Talking through an antibody against a BolA-like protein

The target is a BolA-like protein from Protostomia, and the stretch we work with reads: MGVVSEESVRKCLNEALKPSHLEITDFSDGCGNKYNILVVSEKFDGLSTLESHRLVQKALGDKFDHIHALSINTYTLEKWKNKSK

The starting antibody is an Fv, heavy chain then light chain, with residues numbered sequentially along each chain: VH: DVQLQESGPSLVKPSQTLSLTCSVTGDSFSTGYWSWIRKFPGNRLEYMGFVNYSGSANYNPSLKSRISITRDTSKNQYYLDLNSVTTEDTATYYCANYRGSYWGQGTLVTVSA VL: DIVLTQSPATLSVTPGNSVSLSCRASQSVQFDLHWYQQKSHESPRLLIKYIDMLESGIPSRFSGSGSGTDFTLSINSVETEDFGMYFCQQSYQDPNTFGGGTKLEIK

Everything I say about structure or binding comes out of a prediction model; none of it has been measured at the bench.

Round one is a single mutation in the first heavy-chain CDR, heavy-chain Y33→Q. In the starting design, Y33 packs against the target's E42 and hydrogen-bonds to it. Relative to the starting design, Y33→Q is predicted to strengthen the association with the target, so we carry it forward. The new Q33 only grazes E42 and D45 on the target. That is less contact than before, so the contacts do not explain the gain. What we can say is that the tyrosine's hydrogen bond is not essential in the model.

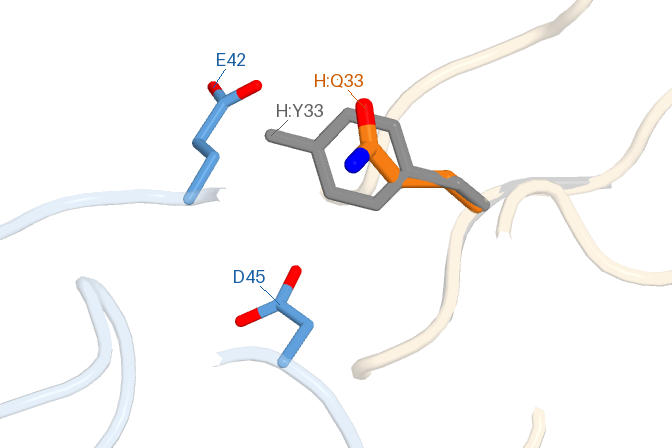
Heavy-chain Y33→Q, with the old side chain in gray, the new one in orange and the target's E42 and D45 in blue. The close-ups each come from a single predicted structure, whose polar contacts are dashed; the description keeps to bonds found in a majority of the models.

Round two pairs two heavy-chain mutations, G32→K in CDR-H1 and Y53→M in CDR-H2. G32 has no steady contact with the target, while Y53 packs on the target's L77. The binder with both mutations is predicted to outbind the best design so far, and both are kept. K32 now packs on the target's D45 and forms a salt bridge with it, and M53 still packs on L77. Over on the light chain, M53 picks up packing on the target's R54 and L55. A positive lysine beside a negative aspartate is a plausible source of help, but the two mutations arrive together, so neither can be given the credit.

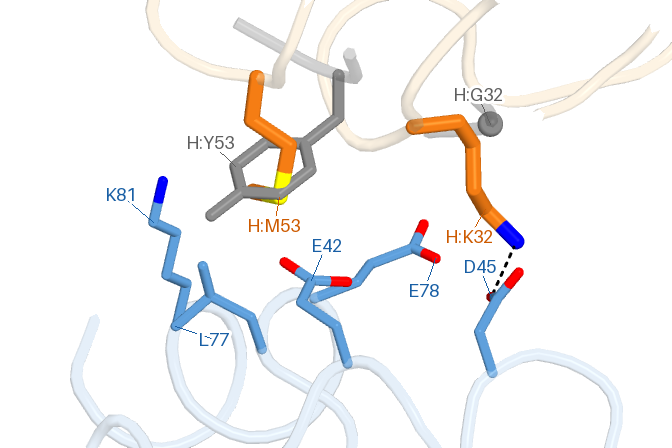
Heavy-chain G32→K and Y53→M, drawn with the target's E42, D45, L77, E78 and K81.

Round three moves to the light chain, CDR-L1, with F31→I. F31 packs on the target's A16, L55, K58 and A59, a largely greasy patch between helices. This mutation is expected to leave the complex with the target unchanged, and F31 stays. I31 keeps A16, L55 and K58 but gives up A59, and the light chain's M53 loses its packing on R54 and L55. Isoleucine is smaller than phenylalanine but still hydrophobic, which may be why so little changes overall.

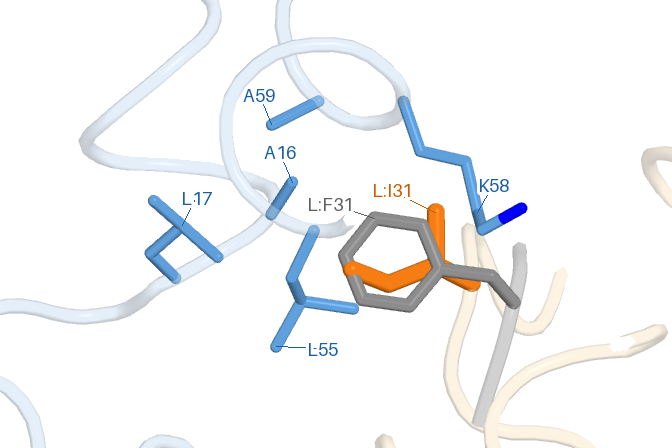
Light-chain F31→I, drawn with the target's A16, L17, L55, K58 and A59.

Round four is heavy-chain S28→Y, in CDR-H1. S28 hydrogen-bonds to the target's E78. With tyrosine here, the binder is likely on par with the best design so far, so S28 stays. Y28 packs on E78 instead of hydrogen-bonding to it. Elsewhere on the heavy chain, Q33 gains a hydrogen bond to E42 and M53 gains packing on E42. One reading is that the larger aromatic ring trades one kind of contact with E78 for another, at no net profit.

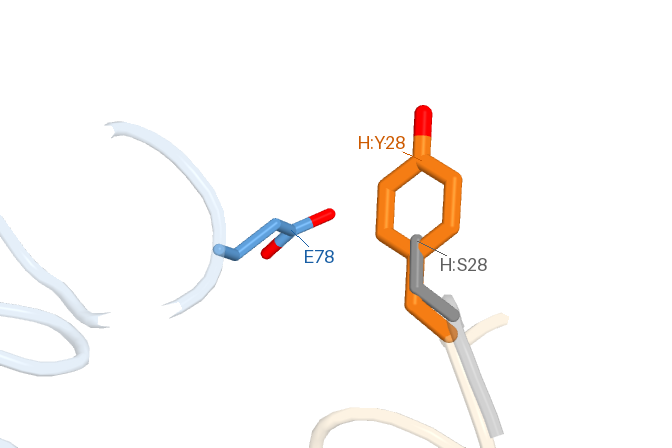
Heavy-chain S28→Y, drawn with the target's E78.

Round five is heavy-chain T31→S, also in CDR-H1. T31 both packs on the target's E78 and hydrogen-bonds to it. The binder with S31 should, by prediction, bind the target as avidly as the best design so far; T31 is retained. S31 makes the same two contacts with E78, though the heavy chain's R99 lets go of G46. Serine and threonine share a hydroxyl group, which probably accounts for the tie.

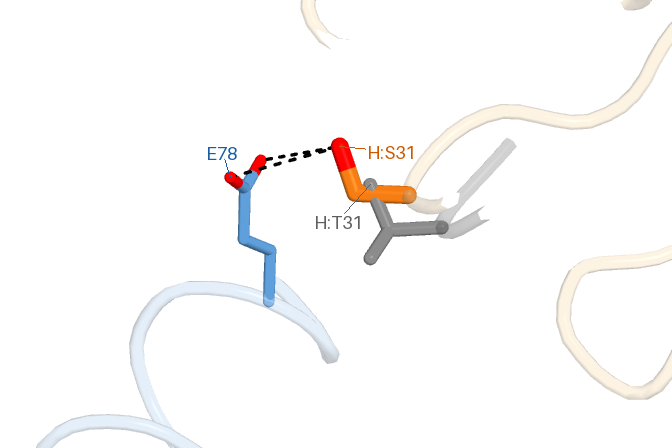
Heavy-chain T31→S, drawn with the target's E78.

Round six pairs heavy-chain K32→G with heavy-chain Q33→Y, putting back the two CDR-H1 residues of the starting design while M53 stays. K32 packs on the target's D45 and holds a salt bridge with it; Q33 has no steady contact. Relative to the best design so far, the pair is predicted to weaken the association with the target, and neither mutation is kept. G32 touches nothing steadily, whereas Y33 regains its packing and hydrogen bond on E42. The light chain's M53 also loses L55. Glycine has no side chain to reach D45, which may contribute, but this round cannot separate the two changes.

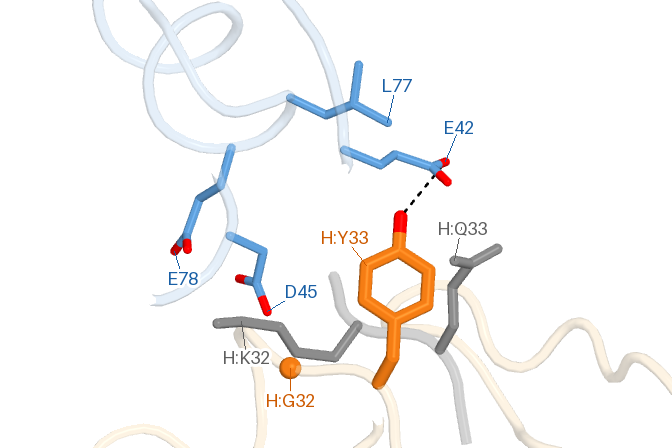
Heavy-chain K32→G and Q33→Y, drawn with the target's E42, D45, L77 and E78.

Round seven returns to heavy-chain position 31, now T31→I. T31 is still packing on the target's E78 and hydrogen-bonding to it. The binder with I31 is predicted to underperform the best design so far, and the mutation is dropped. I31 finds no steady contact. The losses spread along the heavy chain: K32 loses its salt bridge with D45, M53 its packing on L77, and R99 its packing on G46. Isoleucine's side chain cannot hydrogen-bond, so it is probably a poor partner for an acidic residue like E78.

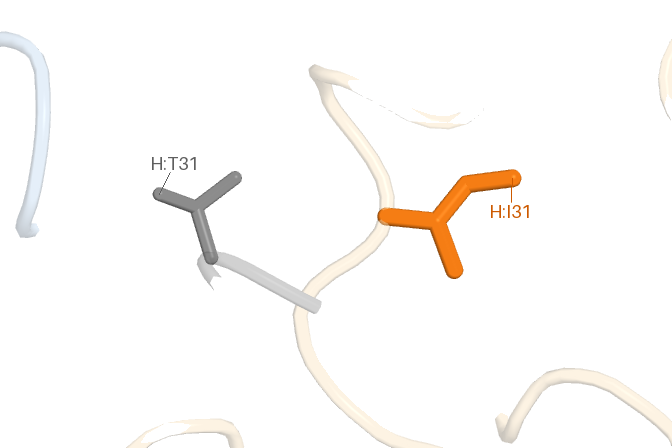
Heavy-chain T31→I, with the old binder laid onto the new pose and no target residue close enough to be drawn.

Round eight is light-chain D32→N, in CDR-L1. D32 forms a salt bridge with the target's K43. This mutation is expected to weaken the complex with the target, and by a large margin, so D32 stays. The model no longer settles on a placement it trusts, so there are no new contacts worth reading. Asparagine is close to aspartate in size but carries no charge, so the likeliest reason is the lost attraction to the positive lysine.

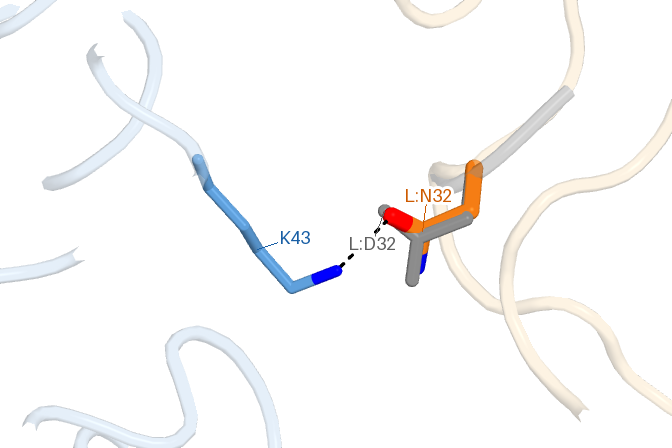
Light-chain D32→N, drawn with the target's K43.

Round nine is light-chain F31→Y. F31 packs on the target's A16, L55, K58 and A59. With tyrosine here, the binder is likely a poorer one than the best design so far, and F31 remains. Y31 packs on A16 and K58, and its side chain hydrogen-bonds to the backbone of K58, but the packing on L55 and A59 is gone. Two hydrogen bonds appear elsewhere, from heavy-chain Q33 to E42 and from the light chain's Y92 to the backbone of E15. They do not seem to compensate. The added hydroxyl makes the ring more polar, which may suit this greasy patch less well.

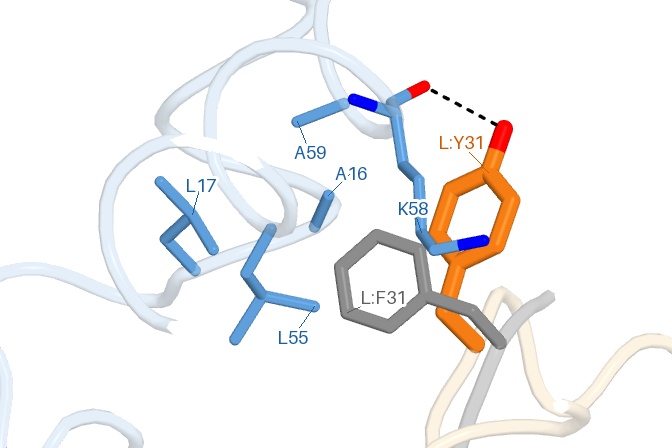
Light-chain F31→Y, drawn with the target's A16, L17, L55, K58 and A59.

Round ten is heavy-chain T31→R. T31 packs on the target's E78 and hydrogen-bonds to it. The binder with R31 should, by prediction, bind the target as avidly as the best design so far, and T31 stays. R31 packs on E78 and forms a salt bridge with it, and the light chain's Q30 gains a hydrogen bond to E15. Meanwhile heavy-chain K32 loses its salt bridge with D45. Arginine's charge suits E78, but the benefit may be offset by that loss next door.

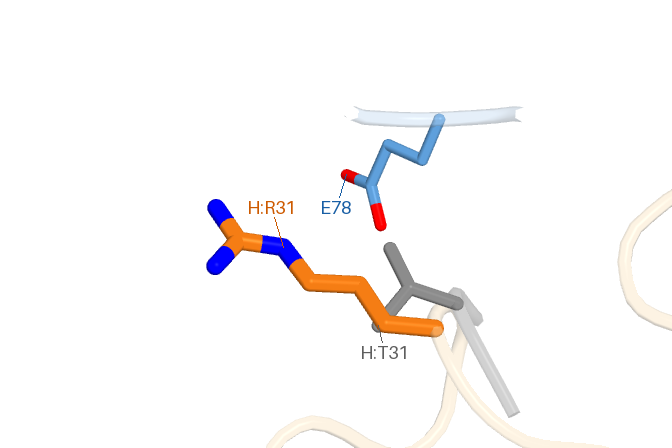
Heavy-chain T31→R, with the old binder laid onto the new pose and the target's E78 drawn.

Round eleven is heavy-chain K32→F. K32 packs on the target's D45 and forms a salt bridge with it. Relative to the best design so far, this mutation is not predicted to alter the association with the target, and K32 is kept. F32 has no steady contact. The heavy chain's R99 leaves G46 and hydrogen-bonds to the backbone of E42, which may be part of why losing the lysine costs so little. Useful as it looks, the salt bridge to D45 is apparently not indispensable.

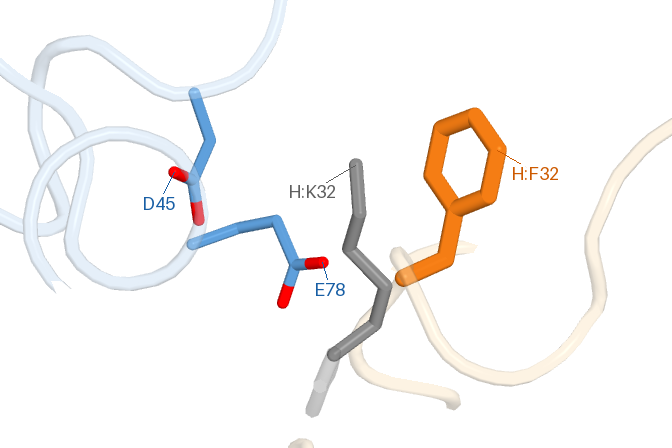
Heavy-chain K32→F, drawn with the target's D45 and E78.

Round twelve is light-chain Q30→I, in CDR-L1. Q30 only brushes the target's E15 and A16. The binder with I30 is predicted to outbind the best design so far, and I30 is carried forward. It packs properly on both E15 and A16. A hydrophobic side chain next to an alanine is a sensible match, and that is the likely reason for the gain.

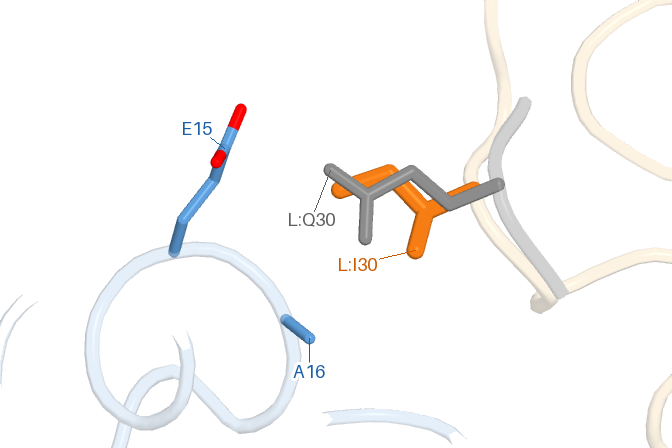
Light-chain Q30→I, drawn with the target's E15 and A16.

Round thirteen is heavy-chain M53→K, in CDR-H2. M53 packs on the target's L77. This mutation is expected to leave the complex with the target unchanged, so M53 stays. K53 gives up L77 and forms a salt bridge with D45, while K32 loses its own salt bridge with that same aspartate. It looks as though one lysine has simply taken over from the other.

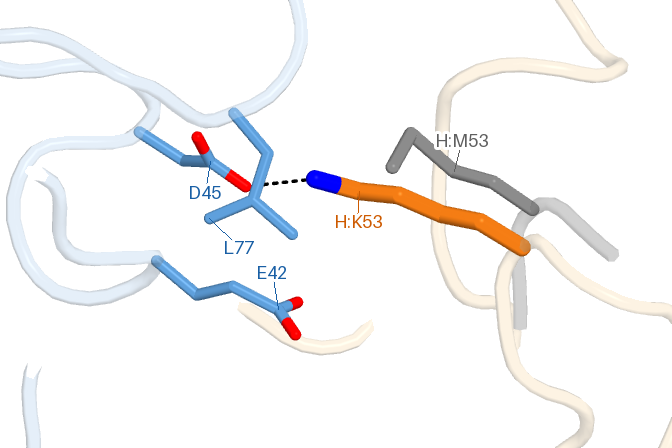
Heavy-chain M53→K, drawn with the target's E42, D45 and L77.

Round fourteen tries heavy-chain T31→R again, this time with I30 in the light chain. T31 has its usual packing and hydrogen bond on the target's E78. With arginine here, the binder is likely on par with the best design so far, and T31 is retained. R31 packs on E78 and forms a salt bridge with it, and K32 again loses its salt bridge with D45. The same trade-off as before is the plausible explanation.

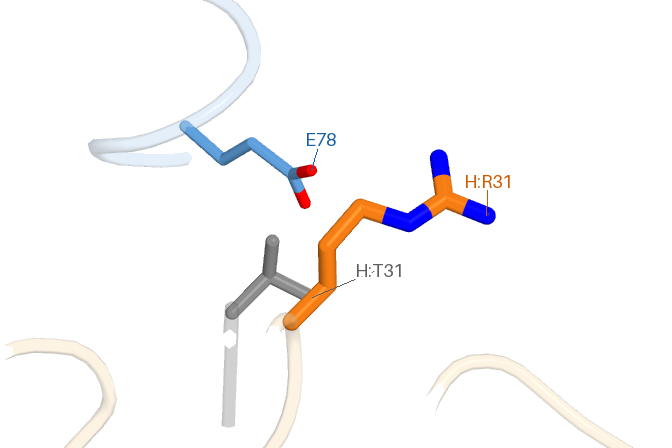
Heavy-chain T31→R, drawn with the target's E78.

Round fifteen pairs two light-chain mutations, F31→Q and Y50→Q. F31 packs on the target's A16, L17, L55, K58 and A59. Y50, in CDR-L2, packs on L47 and L55, and its side chain hydrogen-bonds to the backbone of K43. The binder with both glutamines should, by prediction, bind the target far less avidly than the best design so far, and both are rejected. Q31 packs only on L55 and K58, with a hydrogen bond to the backbone of L55. Q50 packs on L55, and its own backbone hydrogen-bonds to K58. Elsewhere, heavy-chain R99 swaps G46 for the backbone of K43, and light-chain D32 packs on K43. Replacing two aromatic rings with polar side chains probably costs hydrophobic packing, but we cannot say which change hurts more.

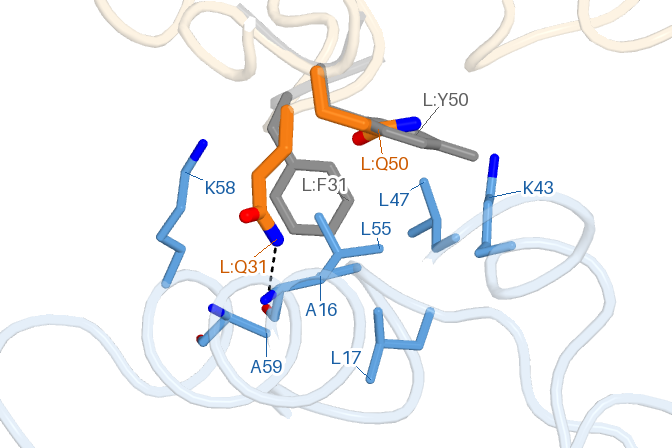
Light-chain F31→Q and Y50→Q, drawn with the target's A16, L17, K43, L47, L55, K58 and A59.

Round sixteen repeats heavy-chain T31→S, also with I30 now in place. T31 packs on the target's E78 and hydrogen-bonds to it. Relative to the best design so far, this mutation is not predicted to alter the association with the target, and T31 stays. S31 makes the same two contacts, in keeping with the shared hydroxyl.

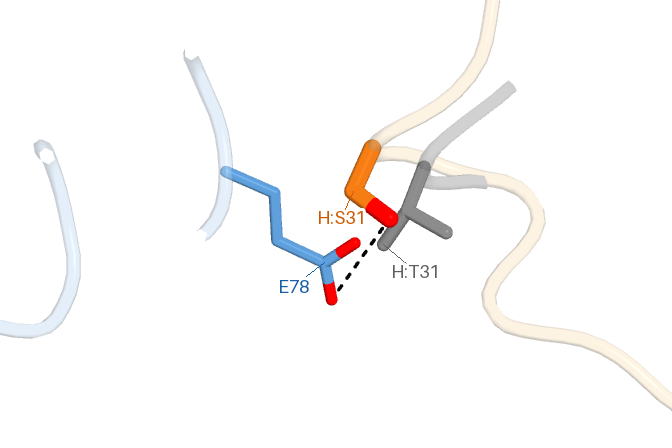
Heavy-chain T31→S, drawn with the target's E78.

Round seventeen is heavy-chain R99→H, in CDR-H3. R99 packs on the target's G46. The binder with H99 is predicted to outbind the best design so far, and H99 is kept. It packs on E42 and D45, and its side chain hydrogen-bonds to both the side chain and the backbone of E42. Histidine is shorter than arginine, and its ring can both pack and hydrogen-bond, which may suit this acidic corner better.

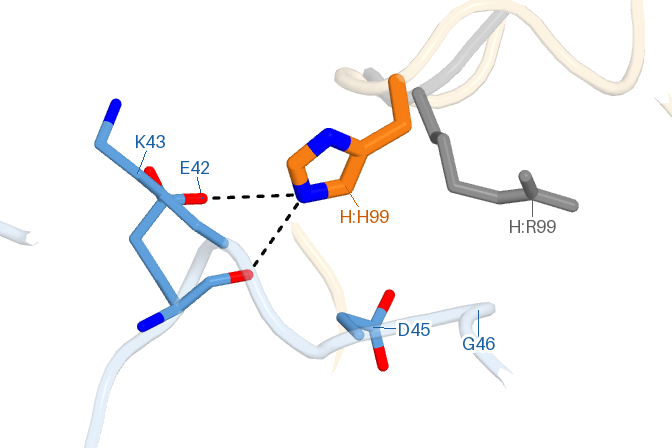
Heavy-chain R99→H, drawn with the target's E42, K43, D45 and G46.

That makes this the overall best design. It carries heavy-chain K32, Q33, M53 and H99 and light-chain I30, and it is predicted to bind far better than the starting antibody: VH: DVQLQESGPSLVKPSQTLSLTCSVTGDSFSTKQWSWIRKFPGNRLEYMGFVNMSGSANYNPSLKSRISITRDTSKNQYYLDLNSVTTEDTATYYCANYHGSYWGQGTLVTVSA VL: DIVLTQSPATLSVTPGNSVSLSCRASQSVIFDLHWYQQKSHESPRLLIKYIDMLESGIPSRFSGSGSGTDFTLSINSVETEDFGMYFCQQSYQDPNTFGGGTKLEIK

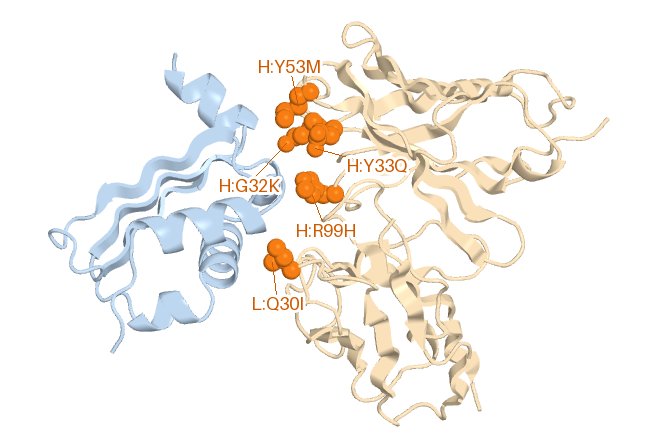
The whole final complex, with the target in pale blue, the binder in pale orange and the side chains that differ from the start as orange spheres.

So what does this target want from a binder, as far as the predictions go? On the light chain, they favor a negative charge at position 32 to meet K43; removing just that charge is one of the costliest changes we see. At position 31 they favor a purely hydrophobic side chain against A16, L55, K58 and A59. Phenylalanine and isoleucine come out level, tyrosine is worse, and glutamine is far worse, though only in company with Y50→Q. That leaves Y50 probably worth keeping, but not proven on its own. At position 30, isoleucine is favored over glutamine beside E15 and A16.

On the heavy chain, position 31 faces E78 and wants a side chain that can hydrogen-bond or carry a positive charge: threonine, serine and arginine tie, and isoleucine loses. Position 99 favors histidine over arginine near E42 and D45. Position 33 favors glutamine over tyrosine, for reasons the contacts do not show. Position 32 is more tolerant. Lysine can pair with D45, phenylalanine does as well, and glycine has only been compared alongside other changes. Position 53 accepts methionine or lysine, and position 28 serine or tyrosine.

The light chain's K49, D52, M53 and Y92 also touch the target in the final model, but no round changes them, so their importance remains open. The things to avoid, on these predictions, are losing the charge at light-chain 32, putting polar groups into the greasy patch around light-chain 31, and placing a purely aliphatic side chain opposite E78. And a new contact is no guarantee of a gain: several rounds add one and come out level or worse.